# Side-chain changes in an antibody Fv modelled against an Escherichia DUF551 protein

## The starting interface

The starting design was an antibody Fv, made of heavy-chain (HC) and light-chain (LC) variable domains, placed against a DUF551 domain-containing protein from Escherichia. All structures and effects described here came from computational prediction, and none was confirmed by experiment.

Target sequence: MLQSQGNCIKDGWISCSERMPNDKQYVWCWGKSYGWTECDTFEGYYDWSRNKWWAVTDDGEEPASKVTHWMPLPEPPQEVK

Starting design: VH: QVQLVQSGAEVKKPGSSVKVSCKASGGTLKTRAISWVRQAPGQGLEWMGWIIIIFDKTNYAQKFQGRVIITADESSNTAYMELNSLKSEDTAVYYCAKLVGMSLGSSSYSKRKQSDIWGQGTMVTVSS VL: DIVLTQTPLSLPVSLGDQASISCRSSQSVLDSNGDNNLHWYLQKPGQSPKLLIYKASNRASGVPDRFSGSGSGTDFTLKISRVEAEDLGVYFCSQTDKYWRVTFGAGTKLELK

A model of the two together, with the target as the first chain:
């Protein structure tokens, strides 16, 4: 959890208990990917047909065991031209 | 496992253009930077640019700015690289690749191992 | 653009030798997260490049322990503790900058004496 004592909405995180993303919408997640013992950030999506979170990895997808918060994907870095 | 599959070899005349495709199969790379890298025979690697399909954003190496156009079709999970005004020195194998070091993630101890994915390469021969 | 200078350009070896390849960058490759965004690839004849080491010192999956990477900032080294026949080929360093722009070193050909 990015924050254990306060409201996470301030940082742009959306609690899954308040609102879930759209079906298969790619989002930035706070939670646990497959086999993780601690929470951290990762890219993922929720599959409403299977009621499961999935993490998007460098070589594919894997189940996520826990997602508590999400936000829209941040944009890539851009240089001023 | 995600794979990148490229279109077939091409023979082109100087002054023409080439458009090479790169389709992701076995998963999606819509949220990843898909780079184009070329290698002339017996030479090193040159990064040409990347596209991130979901954001429709590109970045081009200065050497290729103005001659290369990288596009994508989100529905087919395919990226394209078009190189214009071809010269004989553009003869090379053109790779599409998901490279490392382009992560939105953060901290080291919970971070996944990184991996790259390379297409099989597309030979483009420019000759008169 | 960040220029990567590899030395040597050709490295003749006997099997079982230790090999050492240098990569120097024109600017620091250390990012705001504390990571050195310098990577090492091996390209065998007729194949696509394959990642060996990412972020200076992390071995990619399936890469044997005889490969190690070290360095920080601008000076980086790839070492092979005991060269095997399958290690022959061209080694490239690469970097990814803060805008995700990429450059490669010119390559080092590891070949038999």
């Amino acid at each position: 959890m990015l924050q254990s004592q306060g409201n996470c909405i301030k940082d742009g995180w959306i609690s899954c208990s308040e609102r879930m993303p759209n079906d298969k919408q790619y989002v930035w997640c706070w939670g646990k990917s497959y086999g993780w013992t601690e929470c951290d950030t990762f890219e993922g999506y929720y599959d409403w047909s299977r009621n499961k979170w999935w993490a998007v990895t460098d070589d594919g997808e894997e189940p996520a065991s826990k997602v508590t918060h999400w936000m829209p994907l941040p944009e890539p870095p851009q240089e001023v031209k | 496992q995600v794979q990148l599959v490229q279109s077939g070899a091409e023979v082109k005349k100087p002054g023409s253009s080439v458009k090479v495709s790169c389709k992701a199969s076995g998963g999606t790379l819509k949220t990843r930077a898909i780079s184009w890298v070329r290698q002339a025979p017996g030479q090193g690697l040159e990064w040409m640019g990347w596209i991130i399909i979901i954001f429709d954003k590109t970045n081009y190496a200065q050497k290729f700015q103005g001659r290369v156009i990288i596009t994508a079709d989100e529905s087919s999970n395919t990226a394209y690289m078009e190189l214009n005004s071809l010269k004989s020195e553009d003869t090379a194998v053109y790779y599409c690749a998901k490279l490392v070091g382009m992560s939105l993630g953060s901290s080291s101890y919970s971070k996944r191992k990184q991996s790259d994915i390379w297409g099989q390469g597309t030979m483009v021969t420019v000759s008169s | 653009d960040i220029v990567l200078t590899q030395t040597p350009l050709s490295l003749p070896v006997s099997l079982g030798d230790q090999a050492s390849i240098s990569c120097r960058s024109s600017q620091s490759v250390l990012d705001s997260n504390g990571d050195n965004n310098l990577h090492w690839y091996l390209q065998k004849p007729g194949q696509s490049p394959k990642l060996l080491i990412y972020k200076a010192s992390n071995r990619a999956s399936g890469v044997p322990d005889r490969f190690s990477g070290s360095g920080s900032g601008t000076d980086f080294t790839l070492k092979i503790s005991r060269v095997e026949a399958e290690d022959l080929g061209v080694y490239f360093c690469s970097q990814t900058d803060k805008y995700w722009r990429v450059t490669f070193g010119a390559g080092t050909k590891l070949e038999l004496k």

Residues were numbered sequentially along each chain rather than by an antibody convention.

The Fv lay across an acidic, proline-rich surface. HC W50, I52 and F55 and LC W100 gathered around P76 in the target's tail, while LC Y99 rested on target Q78 and E79. HC T28, T31 and I54 met target Y26. Basic residues paired with the target's acids: HC R32 with E43 and D58, HC K57 with E75, HC K98 with D58, HC R112 with E62, and LC R101 with E79.

## CDR-L3 and the middle of CDR-H3

LC Y99G sharply weakened the predicted interaction and was discarded. The tyrosine in CDR-L3 had lain against target Q78 and E79, and with glycine the complex could not be placed reliably. Removing the ring and loosening the backbone may both have contributed.

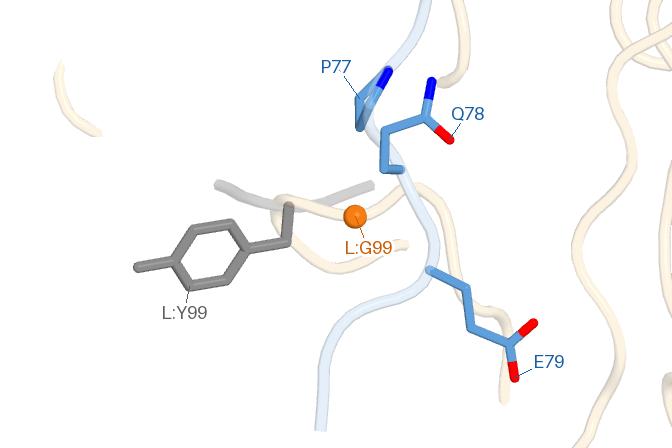
LC Y99G near target P77, Q78 and E79, with the old side chain in gray, the new one in orange and target residues in blue. Here and below, any dashes link polar atoms that lie close in one sampled model; the description keeps to bonds found in a majority of the models.

HC Y109K/K111E seemed inconsequential for predicted binding and was not kept. In CDR-H3, Y109 had only grazed target E38, and K111 had grazed target D40. The new K109 lay against D40, while E111 found no lasting partner. The changes may have offset each other, or both positions may have been too peripheral to matter.

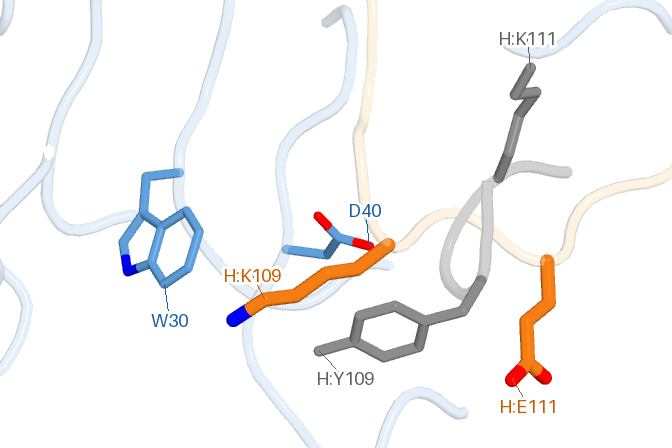
HC Y109K/K111E near target W30 and D40, with the old binder overlaid on the new pose.

HC S106R/Y109K ranked as an improvement in predicted binding and became the current lead. S106, also in CDR-H3, had scarcely reached target T41, whereas R106 formed a backbone hydrogen bond with it. K109 only brushed target D40. Added positive charge plausibly suited this acidic target, but the gain could not be assigned to either change.

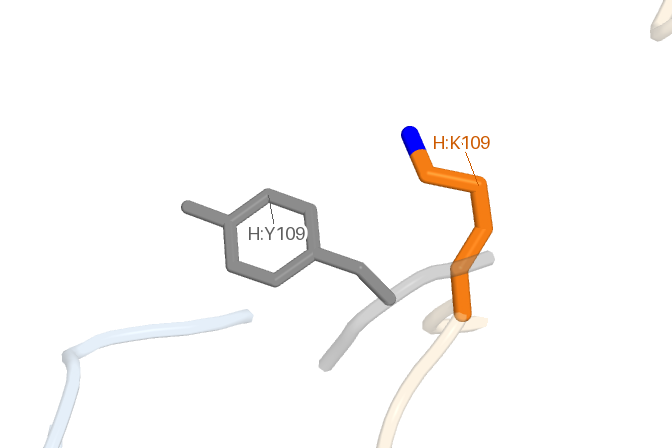
HC Y109K with the old binder overlaid on the new pose and no target residue near enough to draw.

## CDR-H2, CDR-H1 and their neighbours

The HC F55N variant was predicted to bind far less strongly and was dropped. The phenylalanine in CDR-H2 had covered target L73, P74, E75 and P76, and no dependable complex emerged without it. A small polar amide was probably a poor substitute for a flat ring on this largely nonpolar stretch.

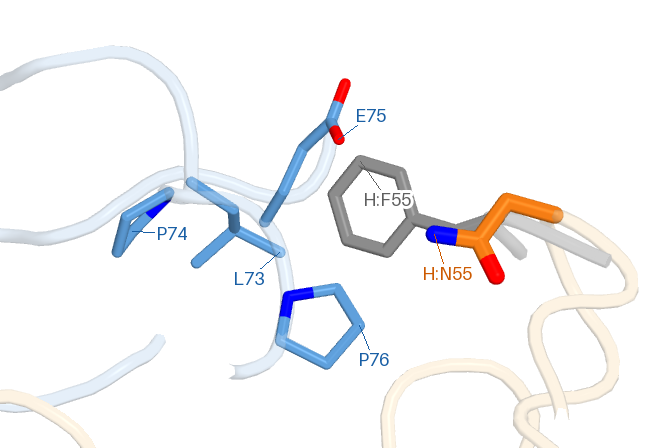
HC F55N near target L73, P74, E75 and P76, with the variant overlaid on the earlier pose.

HC T31N/I52N amounted to a large loss in modelled binding and was set aside. T31, in CDR-H1, had fitted against target Y26, E43 and L73 and hydrogen-bonded to E43, whereas N31 retained only Y26. N52, in CDR-H2, still touched target P76, but with a polar group in place of hydrocarbon. Neighbouring HC R32 lost its salt bridges to target E43 and D58, and new contacts from HC V2, K30 and R32 evidently did not compensate. Each change's share was unresolved.

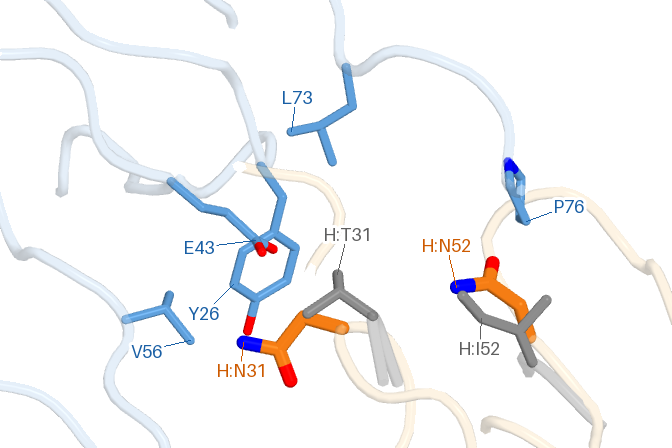
HC T31N/I52N near target Y26, E43, V56, L73 and P76.

HC I54T appeared not to matter for predicted binding and was not adopted. The isoleucine in CDR-H2 had leaned on target Y26, which the smaller threonine hardly reached. HC T28 gained a hydrogen bond to Y26 and HC V2 engaged target D59, while HC W50 slipped off target P76 and HC F55 off L73. These shifts may have balanced out.

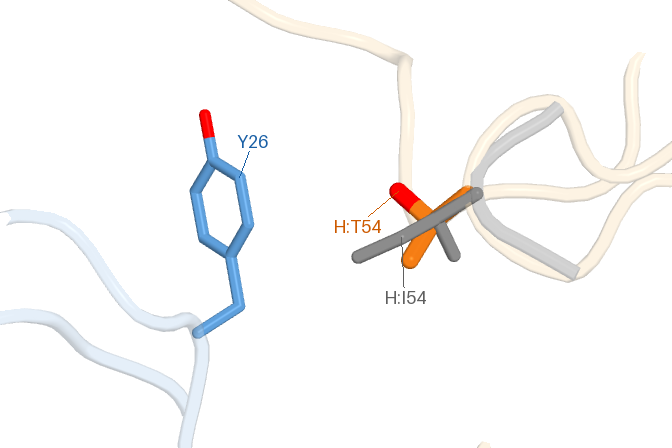
HC I54T beside target Y26.

HC T31N/LC Y99K greatly weakened the predicted interaction and was rejected. It replaced both the threonine nestled among target Y26, E43 and L73 and the ring lying on target Q78 and E79, and no reliable pose resulted. Lysine might have been expected to suit E79, but any such attraction failed to rescue the pair.

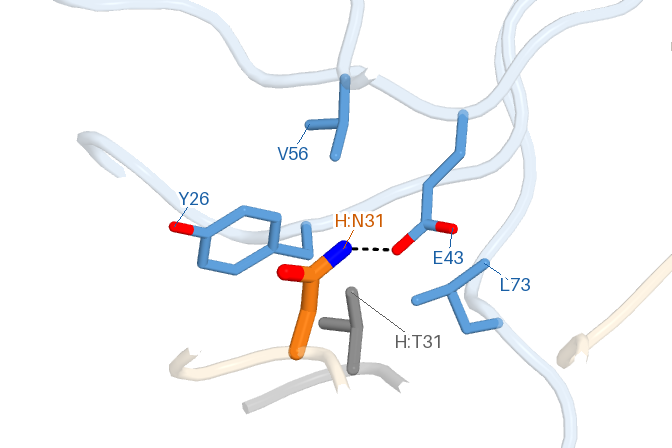
HC T31N near target Y26, E43, V56 and L73.

HC T31N/G105Y seemed unfavorable to modelled binding and was not retained. N31 kept target Y26 and the hydrogen bond to E43, but lost threonine's packing on E43 and L73. In CDR-H3, G105 had merely skimmed target W28 and P74, whereas Y105 spread over W28, T41, F42 and E43. HC K30 gained contact with target Y26, and HC K98 lost packing on target D58. The recurrence of T31N among weaker variants cast suspicion on it, although it was never tested alone.

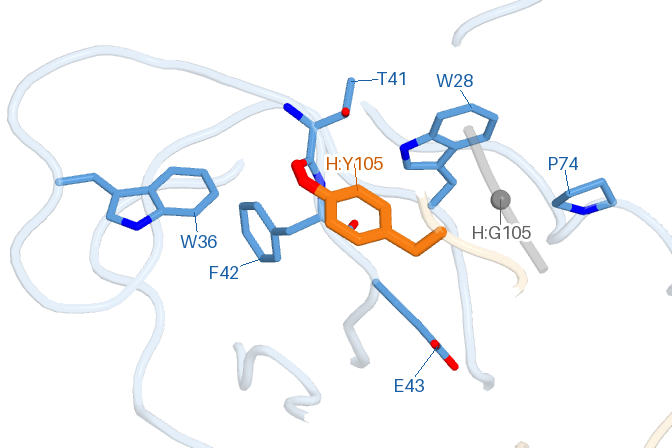
HC G105Y near target W28, W36, T41, F42, E43 and P74.

## The length of CDR-H3 and the adjoining loops

HC I117H ranked as favorable for predicted binding and joined the current lead. At the base of CDR-H3, isoleucine had made only glancing contact with target D58. Histidine hydrogen-bonded to the D58 backbone and to target D59, and HC V2 settled against D59. A polar ring apparently suited this acidic loop better than a side chain unable to form hydrogen bonds.

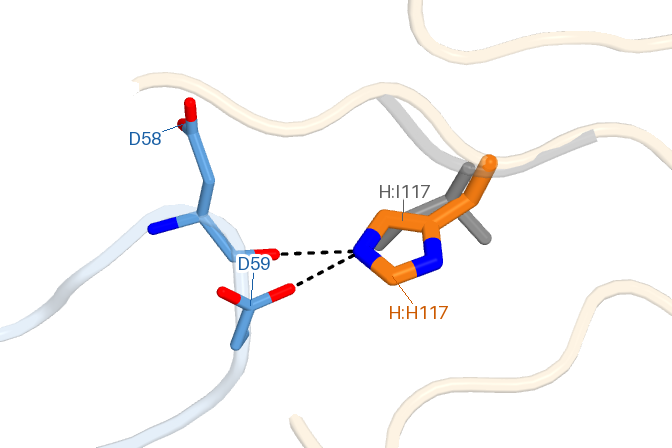
HC I117H beside target D58 and D59.

The HC L29A/LC R101P variant was predicted to bind much less strongly and was discarded, with no trustworthy pose obtained. L29 had hardly met target D58, though it may have supported CDR-H1 internally. R101, in CDR-L3, had lain against target E79 and formed a salt bridge with it. Proline removed that charge and constrained the backbone, but either change could have been responsible.

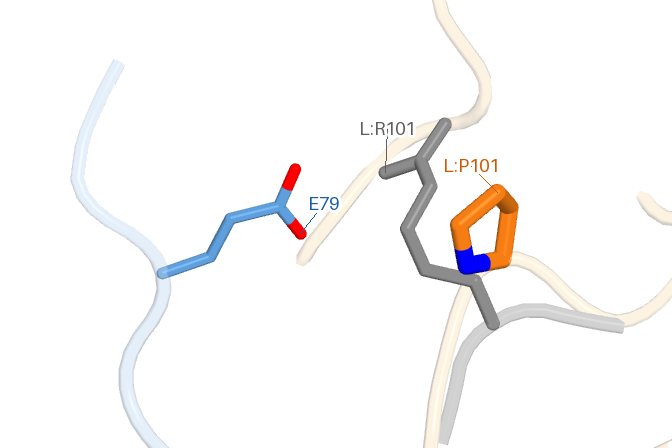
LC R101P near target E79, with the variant overlaid on the earlier pose.

HC R106F made no real difference to modelled binding, so arginine stayed. In the current lead, R106 formed backbone hydrogen bonds with target W28 and T41 and rested on target M71. Phenylalanine instead lay against W28 and M71, possibly trading polar contacts for comparable nonpolar ones.

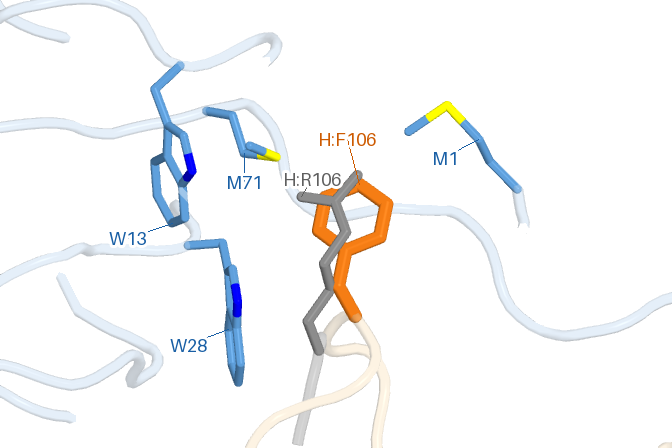
HC R106F near target M1, W13, W28 and M71.

HC R106S, a return to the starting residue, also appeared not to affect predicted binding, and arginine again stayed. Serine gave up those hydrogen bonds and the M71 contact, only brushing target W28 and T41. The contacts did not explain this tolerance, which cautioned against crediting R106 alone for the earlier gain.

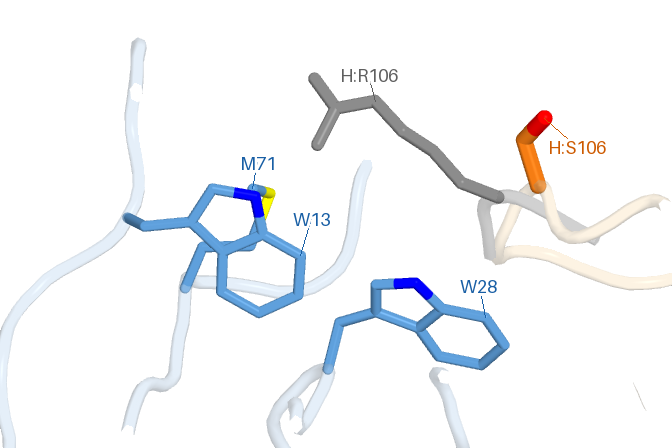
HC R106S near target W13, W28 and M71.

HC T28I/G105F left the predicted interaction essentially unchanged and was not carried forward. In CDR-H1, I28 kept threonine's contact with target Y26 and added V56. F105 lay on target W28 and M71, where glycine had offered little. HC K30 and R32 gained contacts, while HC K98 lost packing on target D58. An aromatic residue could thus be accommodated at HC position 105, but broader contact brought no net benefit.

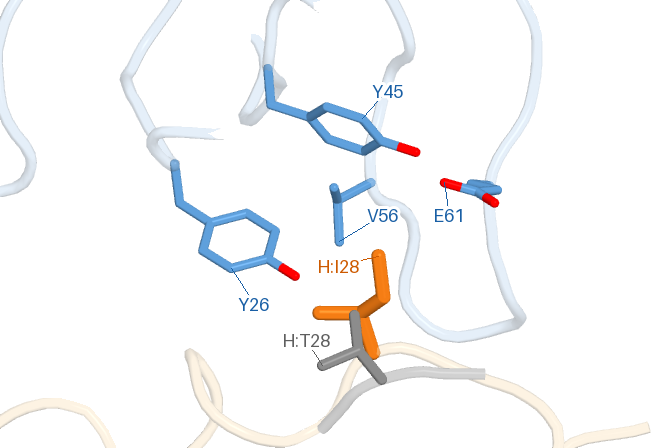
HC T28I near target Y26, Y45, V56 and E61.

HC L104R/K109Y seemed favorable to predicted binding, and both changes entered the current lead. L104, in CDR-H3, had rested on target P76. R104 stretched along target W28, L73 and P74, formed a salt bridge with E43 and hydrogen-bonded to the P74 backbone. The restored Y109 lay against target D40, which lysine had only grazed, and LC Y99 gained target P77. Arginine's long stem and charged tip looked well matched to this mixed site, although its effect was not isolated.

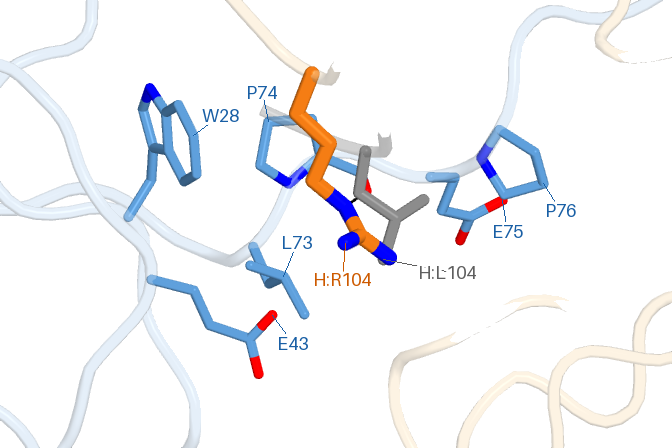
HC L104R among target W28, E43, L73, P74, E75 and P76.

## The contacts at target Y26 and Q78

HC T31K ranked as a severe setback for predicted binding and was dropped. Threonine had sat among target Y26, E43 and L73, and lysine gave no credible pose despite the nearby acid. Together with the asparagine variants, this suggested that the site needed threonine's compact, branched shape and hydroxyl more than added charge.

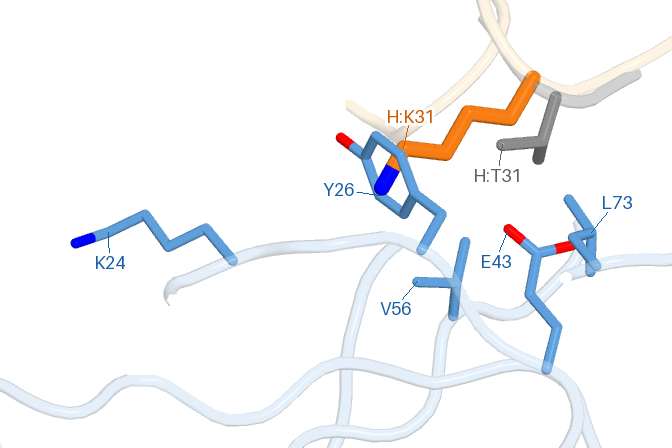
HC T31K near target K24, Y26, E43, V56 and L73, with the variant overlaid on the earlier pose.

The LC Y99F variant was predicted to bind about as strongly as the current lead, which kept tyrosine. Both rings lay along target P77, Q78 and E79. Given the glycine and lysine variants, the ring appeared to be the important feature and its hydroxyl dispensable.

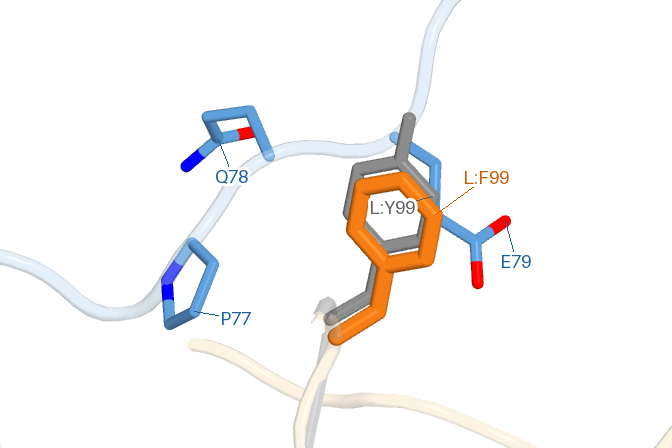
LC Y99F beside target P77, Q78 and E79.

## The final complex

The best design overall was the HC L104R/K109Y variant, which differed from the start by HC L104R/S106R/I117H because position 109 had returned to tyrosine. Its predicted binding was far better than that of the starting design, and its interface was modelled with confidence.

Final design: VH: QVQLVQSGAEVKKPGSSVKVSCKASGGTLKTRAISWVRQAPGQGLEWMGWIIIIFDKTNYAQKFQGRVIITADESSNTAYMELNSLKSEDTAVYYCAKLVGMSRGRSSYSKRKQSDHWGQGTMVTVSS VL: DIVLTQTPLSLPVSLGDQASISCRSSQSVLDSNGDNNLHWYLQKPGQSPKLLIYKASNRASGVPDRFSGSGSGTDFTLKISRVEAEDLGVYFCSQTDKYWRVTFGAGTKLELK

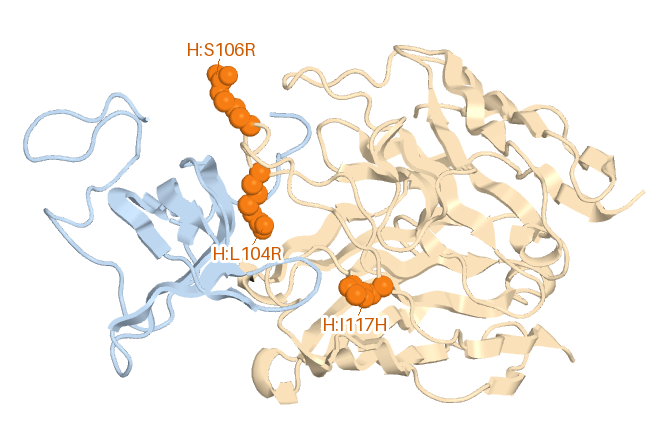
The final complex, with the target in pale blue, the binder in pale orange and side chains that differ from the start as orange spheres.

## What the target wants from a binder

The predictions favored aromatic rings along the target's tail, with HC F55 over L73 to P76 and tyrosine or phenylalanine at LC 99 over P77 to E79. They also favored a compact threonine at HC 31, among target Y26, E43 and L73, and hydrogen-bonding histidine at HC 117, beside target D58 and D59. The best design placed a long, basic arginine at HC 104, reaching target E43 and P74. It retained the salt bridges from HC R32, K57, K98 and R112 and LC R101, though none was tested singly.

HC 54 and 106 tolerated the replacements tried, and extra bulk at HC 105 showed no advantage in the pairs tested. The predictions argued against stripping the rings from HC 55 or LC 99 and against replacing HC T31. With less certainty, they also disfavored a polar residue at HC 52, alanine at HC 29 and proline at LC 101. Positive charge appeared useful only where the side chain also fitted the surface.